Q: A tyrosine sits amid charged residues at this site on the target, a bacterial regulatory protein of the TetR family.

The target sequence is: MNEHAEGSSTRRKLLDAARSEFAENGIAGGRVNRIAERAGVNKERIYGYFGSKEKLFDAVIMEALTELGQAHPLTQETDLDEYIGAVFDFHRARPDLLRLLMWESLHYRKEDLPSDEARSQVYLDKVQSLAQLIGREADARTAISLFSLIGIAAWPSTVPQLLTMVTGGTEPAVDEATLRASIIELGKRAIGA

The starting 63-residue minibinder is: MTEEEFLRSPEFIEFLYRRYEETDDEDEKDFIEEMLRYAFGEDTDFDLEDILNYYRYQKNYRR

In silico complex, binder last:
């Protein structure tokens, strides 16, 4: 039997089931039993592989961040308009990463956030890439610029009910293309100063 | 010491009691209760390697 292929498929099934469960219910509300049932695996496998529900949640976030980063890498050669639009599109299509980040923020106090060197390195690499792209140092200002850029691109998908309320009285009505173009423009202005 | 002997040892039992008190995950508590029954002589359908990995994981992330 090919244990490598089976194990990889099982891990994928677990992470997919967990992503849905945690995005809907959060860390506290998420149930390992439901995840196991949906993934078609026994719960001892989940605890054996990840150790705890919280560590499973951390793995789900890291997998989602990896997915975004692989689909839309930020490099010194990146077209910034295309990058901002791609991040916007990604979150519009799959807002579950944003839900997971919000649940993480509600669940952990700042000083109690799990340590994750791999996750931290992903952000550090993005700050360095942005710095090179815009011709600046990879310092606190560039890090805040990246954070703000991502926030602008993600905000319509983070609180879609607020977007609906704010734009619901406009004439003509705001369509997706207008929203997308406005987000790209605003994101570029956030790092241009 | 065999895997079965370890999973029925005082060291493993004490680990299970400690983890039971630490976790807020009700599904983990149910899992621990089954492992305690195994440790005290009952059979289990669980894959023992997954149980050992659970123990190893918790020992590595204890801090």
């Amino acid at each position: 039997m090919n244990e490598h292929a089976e194990g990889s498929s099982t891990r994928r099934k677990l992470l997919d089931a967990a992503r849905s469960e945690f995005a809907e219910n959060g860390i506290a509300g998420g149930r390992v039993n439901r995840i196991a049932e949906r993934a078609g695996v026994n719960k001892e496998r989940i605890y054996g592989y990840f150790g705890s529900k919280e560590k499973l949640f951390d793995a789900v976030i890291m997998e989602a961040l990896t997915e975004l980063g692989q689909a839309h890498p930020l490099t010194q050669e990146t077209d910034l308009d295309e990058y901002i639009g791609a991040v916007f599109d990604f979150h519009r299509a799959r807002p579950d990463l944003l839900r997971l980040l919000m649940w993480e923020s509600l669940h952990y106090r700042k000083e109690d956030l799990p340590s994750d060197e791999a996750r931290s390195q992903v952000y550090l690499d993005k700050v360095q890439s942005l710095a090179q792209l815009i011709g600046r140092e990879a310092d606190a200002r560039t890090a805040i610029s990246l954070f703000s850029l991502i926030g602008i691109a993600a905000w319509p998908s983070t609180v879609p009910q607020l977007l609906t309320m704010v734009t619901g009285g406009t004439e003509p009505a705001v369509d997706e293309a207008t929203l997308r173009a406005s987000i790209i423009e605003l994101g570029k202005r956030a790092i241009g100063a | 010491m065999t895997e079965e002997e370890f999973l029925r040892s005082p060291e493993f039992i004490e680990f299970l009691y400690r983890r039971y008190e630490e976790t807020d995950d009700e599904d983990e508590k149910d899992f621990i209760e089954e492992m305690l029954r195994y440790a005290f002589g009952e059979d289990t359908d669980f894959d023992l390697e997954d149980i050992l990995n659970y123990y190893r994981y918790q020992k590595n992330y204890r801090r």

How do they meet?

A: The binder's third and fourth helices and nearby loops cover the target's Tyr47 and its surroundings. All structures and outcomes here are computed, not measured.

Q: Round one changes the binder's Asp47 to Leu. What happens?

A: This loop residue hydrogen-bonds through its backbone to the target's Glu44. The variant scores far below the starting design, which remains the incumbent. No reliable bound arrangement emerges. Leucine has the same backbone, so the loop probably depends on aspartate's charge or shape.

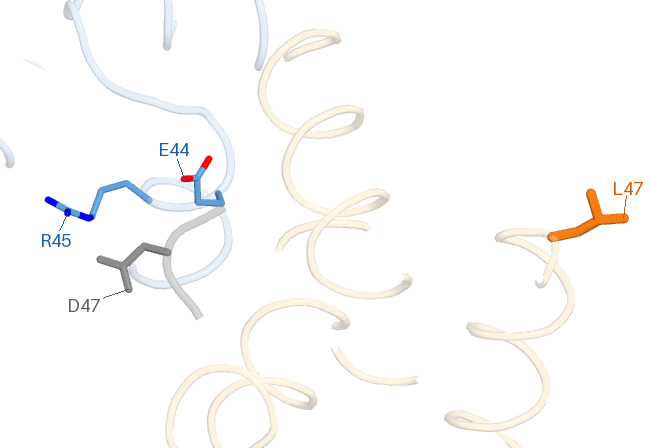
Binder Asp47 (gray) to Leu (orange), with the target's Glu44 and Arg45 in blue. The close-ups each come from a single predicted structure, whose polar contacts are dashed; only those that persist from model to model count as bonds in the text.

Q: What about Glu34 to Lys?

A: Glu34, on the binder's third helix, has no steady contact with the target. The variant is predicted to bind more tightly and becomes the incumbent. Lys34 forms a salt bridge with the target's Glu44, plausibly replacing repulsion with attraction. The target's Lys43 also gains a salt bridge from binder Asp30 and a hydrogen bond to binder Asp27's backbone. Meanwhile, Glu44 loses its bond to binder Asp47 and its close approach to the like-charged binder Asp50.

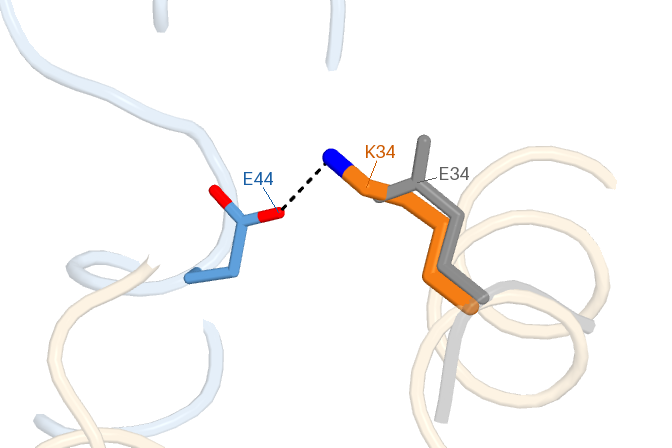
Binder Glu34 to Lys, beside the target's Glu44.

Q: And Gln58 to Lys, on the binder's fourth helix?

A: Gln58 hydrogen-bonds to the backbone of the target's Gly51. Predicted binding is much weaker with lysine, so glutamine stays. Lys58 rests against Gly51 without that bond, and its positive charge may be unwelcome near the target's Lys53 and Lys55.

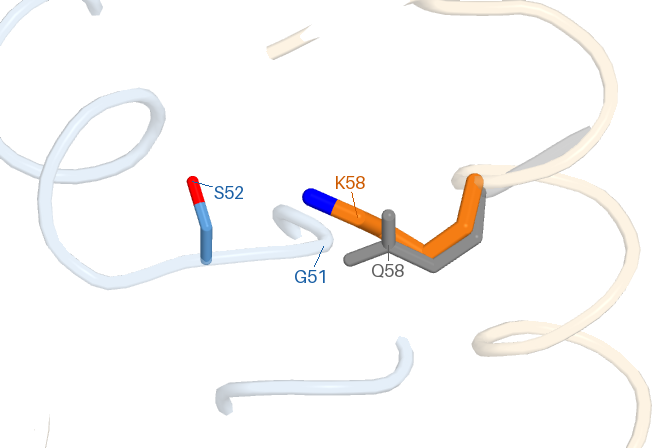
Binder Gln58 to Lys, with the target's Gly51 and Ser52.

Q: How does Asp27 to Pro fare together with Tyr54 to Leu?

A: Asp27, on the binder's third helix, forms a salt bridge with the target's Arg31 and hydrogen bonds with its Val32, Asn33 and Lys43. Tyr54, on the fourth, lies against the target's Tyr47 and Gly51. The pair scores far below the incumbent and is dropped. The binder cannot be placed with confidence. Proline lacks the carboxylate and leucine the aromatic ring, and either loss could be responsible.

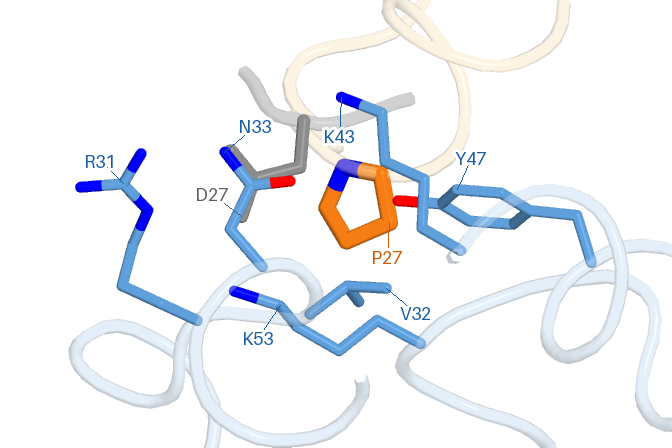
Binder Asp27 to Pro, with target residues including Arg31, Val32, Asn33 and Lys43.

Q: What does Tyr61 to Ile do?

A: Tyr61, in the binder's tail, touches the target's Lys55. The variant scores about level with the incumbent, which is retained. Isoleucine touches Lys55 too, suggesting that this contact needs no ring.

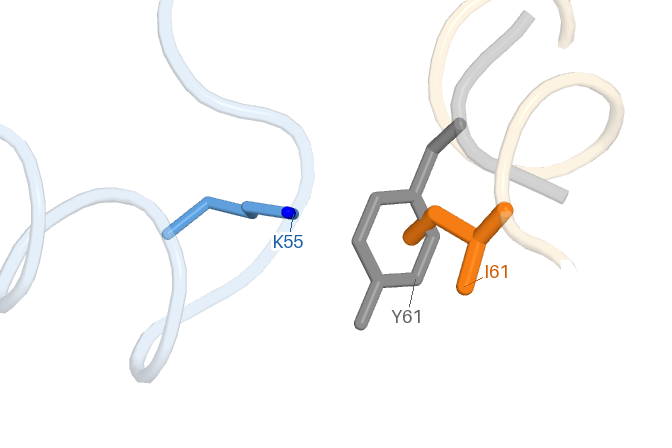
Binder Tyr61 to Ile, next to the target's Lys55.

Q: Round six combines Asp27 to Ile with Lys34 to Glu. What follows?

A: Binder Asp27 holds the polar network around the target's Arg31, while binder Lys34 pairs with the target's Glu44. This variant is predicted to bind far more weakly, and neither edit is kept. Its position on the target is uncertain. Glu34 reverses the earlier gain and isoleucine's side chain cannot hydrogen-bond, so both probably contribute.

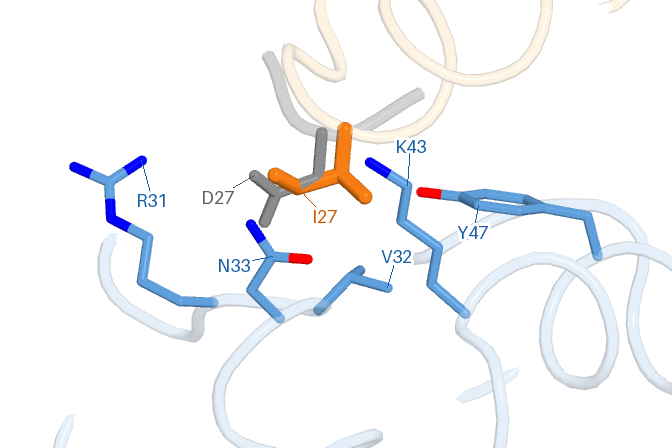
Binder Asp27 to Ile, with the target's Arg31, Val32, Asn33, Lys43 and Tyr47.

Q: And Asp50 to Ser with Asn53 to Asp?

A: Both sit on the binder's fourth helix. Asp50 touches the target's Glu44 and forms a salt bridge with its Arg45, and Asn53 touches its Gly48. The result scores below the incumbent and is set aside. Ser50 keeps only the Glu44 contact, while Asp53 still meets Gly48. Binder Asp47 regains its bond to Glu44, but binder Asp30 loses its bridge to the target's Lys43. The missing salt bridges are a likely cause, though the edits cannot be separated.

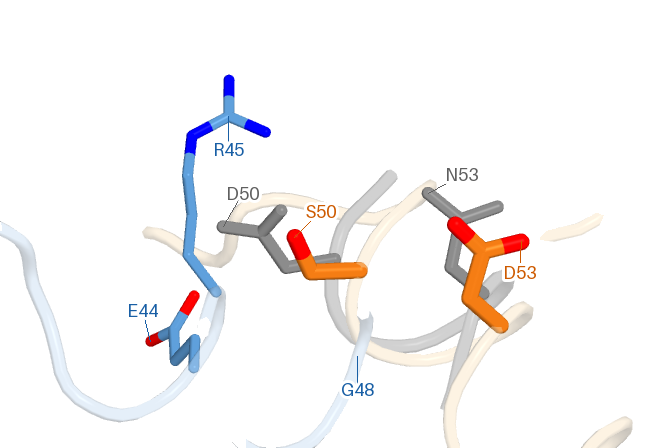
Binder Asp50 to Ser and Asn53 to Asp, with the target's Glu44, Arg45 and Gly48.

Q: What of Asp50 to Glu with Gln58 to Arg?

A: In the incumbent, these residues bond to the target's Arg45 and Gly51 backbone, respectively. Modelled binding is far weaker, so both edits are discarded. The new residues preserve those bonds, and only binder Tyr54's contact with Gly51 disappears, which hardly explains so large a drop. As with lysine, a long, positive side chain at binder position 58 may be the trouble.

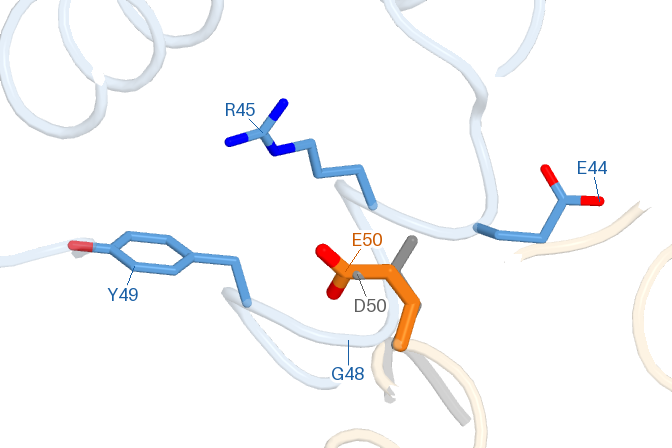
Binder Asp50 to Glu, with the target's Glu44, Arg45, Gly48 and Tyr49.

Q: How about Glu28 to Asp?

A: Glu28, on the binder's third helix, leans on the target's Tyr47 and hydrogen-bonds to it through its own backbone. Aspartate scores far below the incumbent and is not adopted. It keeps those contacts and adds a hydrogen bond to Tyr47, but its neighbours shift. Binder Asp25 loses its Tyr47 bond and forms a salt bridge with the target's Lys53, and binder Asp27 loses its bond to the target's Asn33 backbone. The shorter side chain may unsettle this network despite the new bonds.

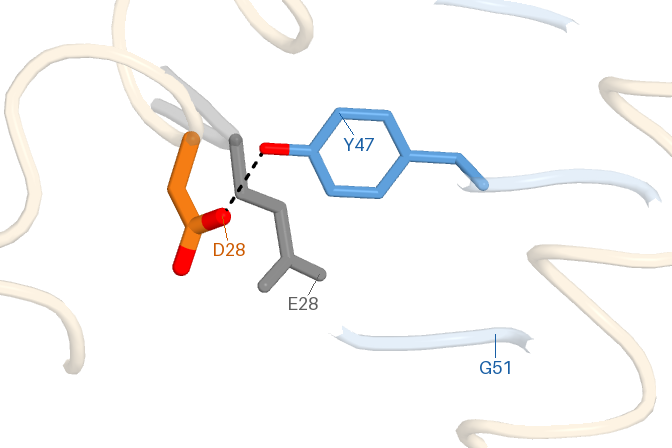
Binder Glu28 to Asp, with the target's Tyr47 and Gly51.

Q: Round ten pairs Glu28 to Gly with Phe31 to Tyr. How does it compare?

A: Both binder residues press on the target's Tyr47 from the third helix, and Phe31 also meets its Glu44. Much weaker binding is predicted, and the incumbent stands. There is no dependable model of this complex. Glycine may loosen the helix, or the added hydroxyl may crowd the interface.

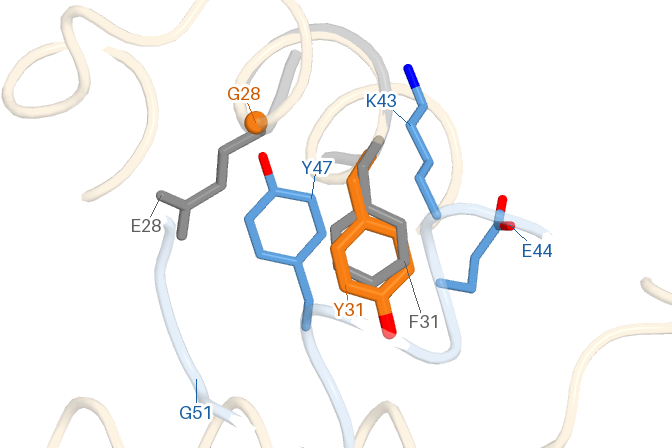
Binder Glu28 to Gly and Phe31 to Tyr, with the target's Lys43, Glu44, Tyr47 and Gly51.

Q: And Glu28 to Lys alone?

A: Again the original glutamate lies against the target's Tyr47. The variant falls far below the incumbent and is dropped. It finds no convincing placement. Charge reversal may hurt on this lysine-rich surface, but aspartate also fares badly, so glutamate's length and shape probably matter too.

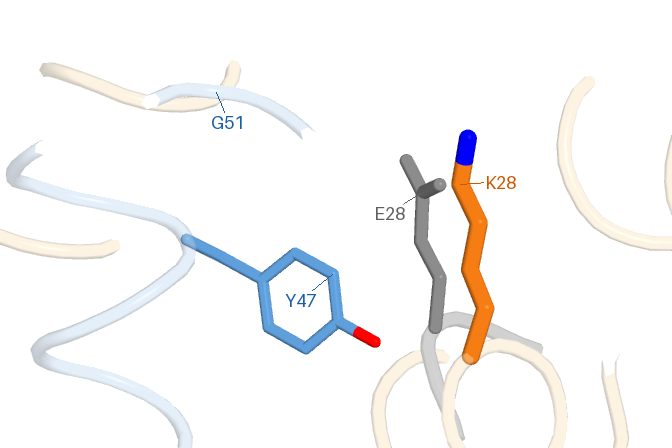
Binder Glu28 to Lys, with the target's Tyr47 and Gly51.

Q: What comes of Asp30 to Glu with Gln58 to Asn?

A: Binder Asp30, on the third helix, pairs with the target's Lys43, and binder Gln58 bonds to the target's Gly51 backbone. Together the edits score above the incumbent, and both are carried forward. Both interactions survive, and Glu30 adds a hydrogen bond to the target's Asn33. Glutamate's longer reach may help, as may the shorter, less flexible amide, but neither can be credited alone.

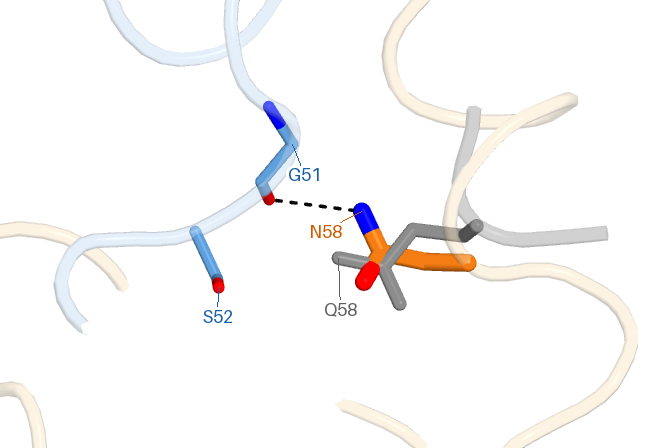
Binder Gln58 to Asn, with the target's Gly51 and Ser52.

Q: And Tyr57 to Leu?

A: Tyr57, on the binder's fourth helix, lies along the target from Gly48 to Gly51. With leucine the design is predicted to bind more tightly, making it the incumbent. Leu57 touches only the target's Phe50 and Gly51, so added contact is not the explanation. It may fit more comfortably or stabilize the helix.

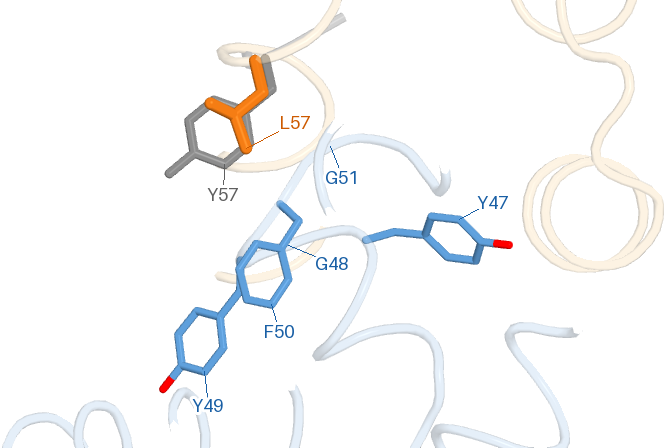
Binder Tyr57 to Leu, with the target's Tyr47 through Gly51.

Q: What happens with Phe31 to Gly?

A: The binder's Phe31 ring rests on the target's Glu44 and Tyr47. Computed binding weakens sharply, so phenylalanine stays. The model cannot settle on a bound position. Removing the ring probably leaves a hollow, and glycine may also destabilize the helix.

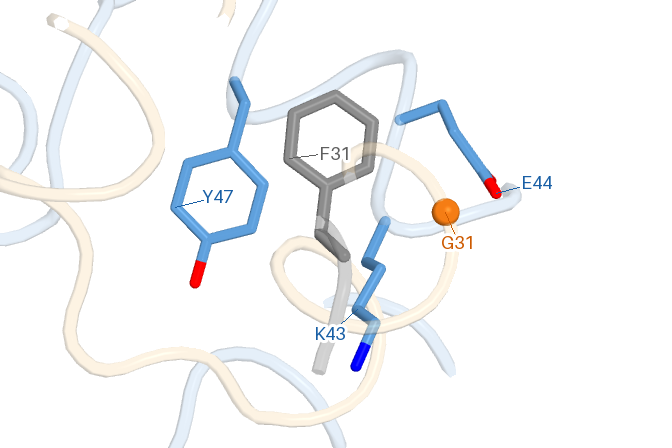
Binder Phe31 to Gly, with the target's Lys43, Glu44 and Tyr47.

Q: And Asp27 to Gln?

A: Binder Asp27 still bridges to the target's Arg31 and bonds to its Val32, Asn33 and Lys43. Glutamine scores far below the incumbent and is rejected. It retains the hydrogen bonds involving backbone atoms, but loses the Arg31 salt bridge and the bond to Asn33's side chain. A compact acid seems important here, consistent with the proline and isoleucine rounds.

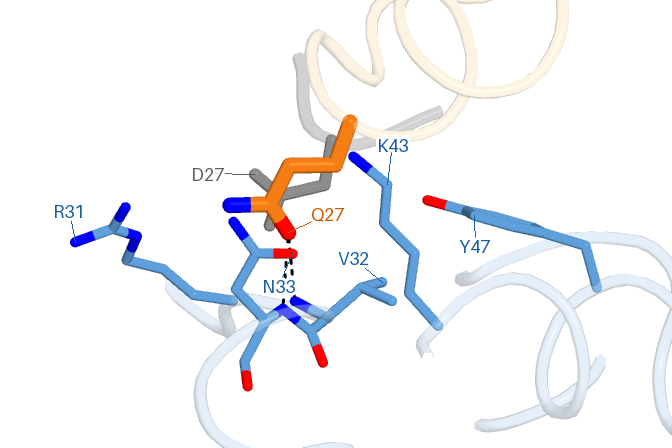
Binder Asp27 to Gln, with the target's Arg31, Val32, Asn33, Lys43 and Tyr47.

Q: Which design comes out best?

A: The one carrying Asp30 to Glu, Glu34 to Lys, Tyr57 to Leu and Gln58 to Asn. It scores far above the start, with a confidently predicted interface.

Its sequence is: MTEEEFLRSPEFIEFLYRRYEETDDEDEKEFIEKMLRYAFGEDTDFDLEDILNYYRLNKNYRR

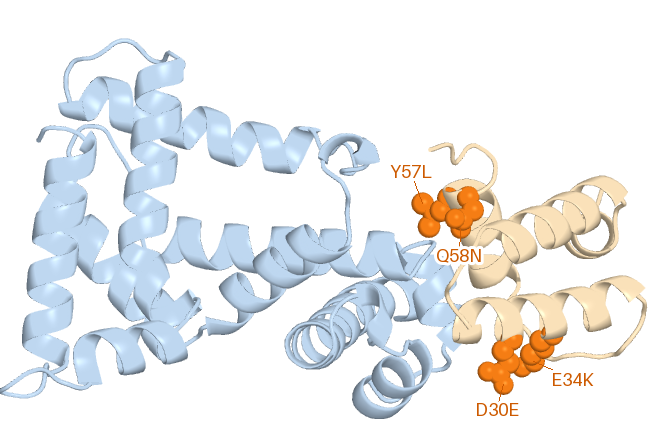
The final complex, with the target pale blue, the binder pale orange and the side chains that differ from the start as orange spheres.

Q: What does this target want from a binder?

A: The predictions favor matched charges around a packed centre. The binder's Asp27 meets the target's Arg31, its Glu30 meets Lys43, its Lys34 meets Glu44, and its Asp47 and Asp50 both meet Arg45 in the final model. The binder's Glu28 and aromatic Phe31 and Tyr54 surround the target's Tyr47. Near the target's Gly51, the predictions prefer leucine at binder position 57 and a neutral amide at 58, while 61 accepts tyrosine or isoleucine. In the binder, they disfavor positive charge at 28 or 58, a shorter acid at 28, glycine at 31, leucine at 47 and loss of the acid at 27.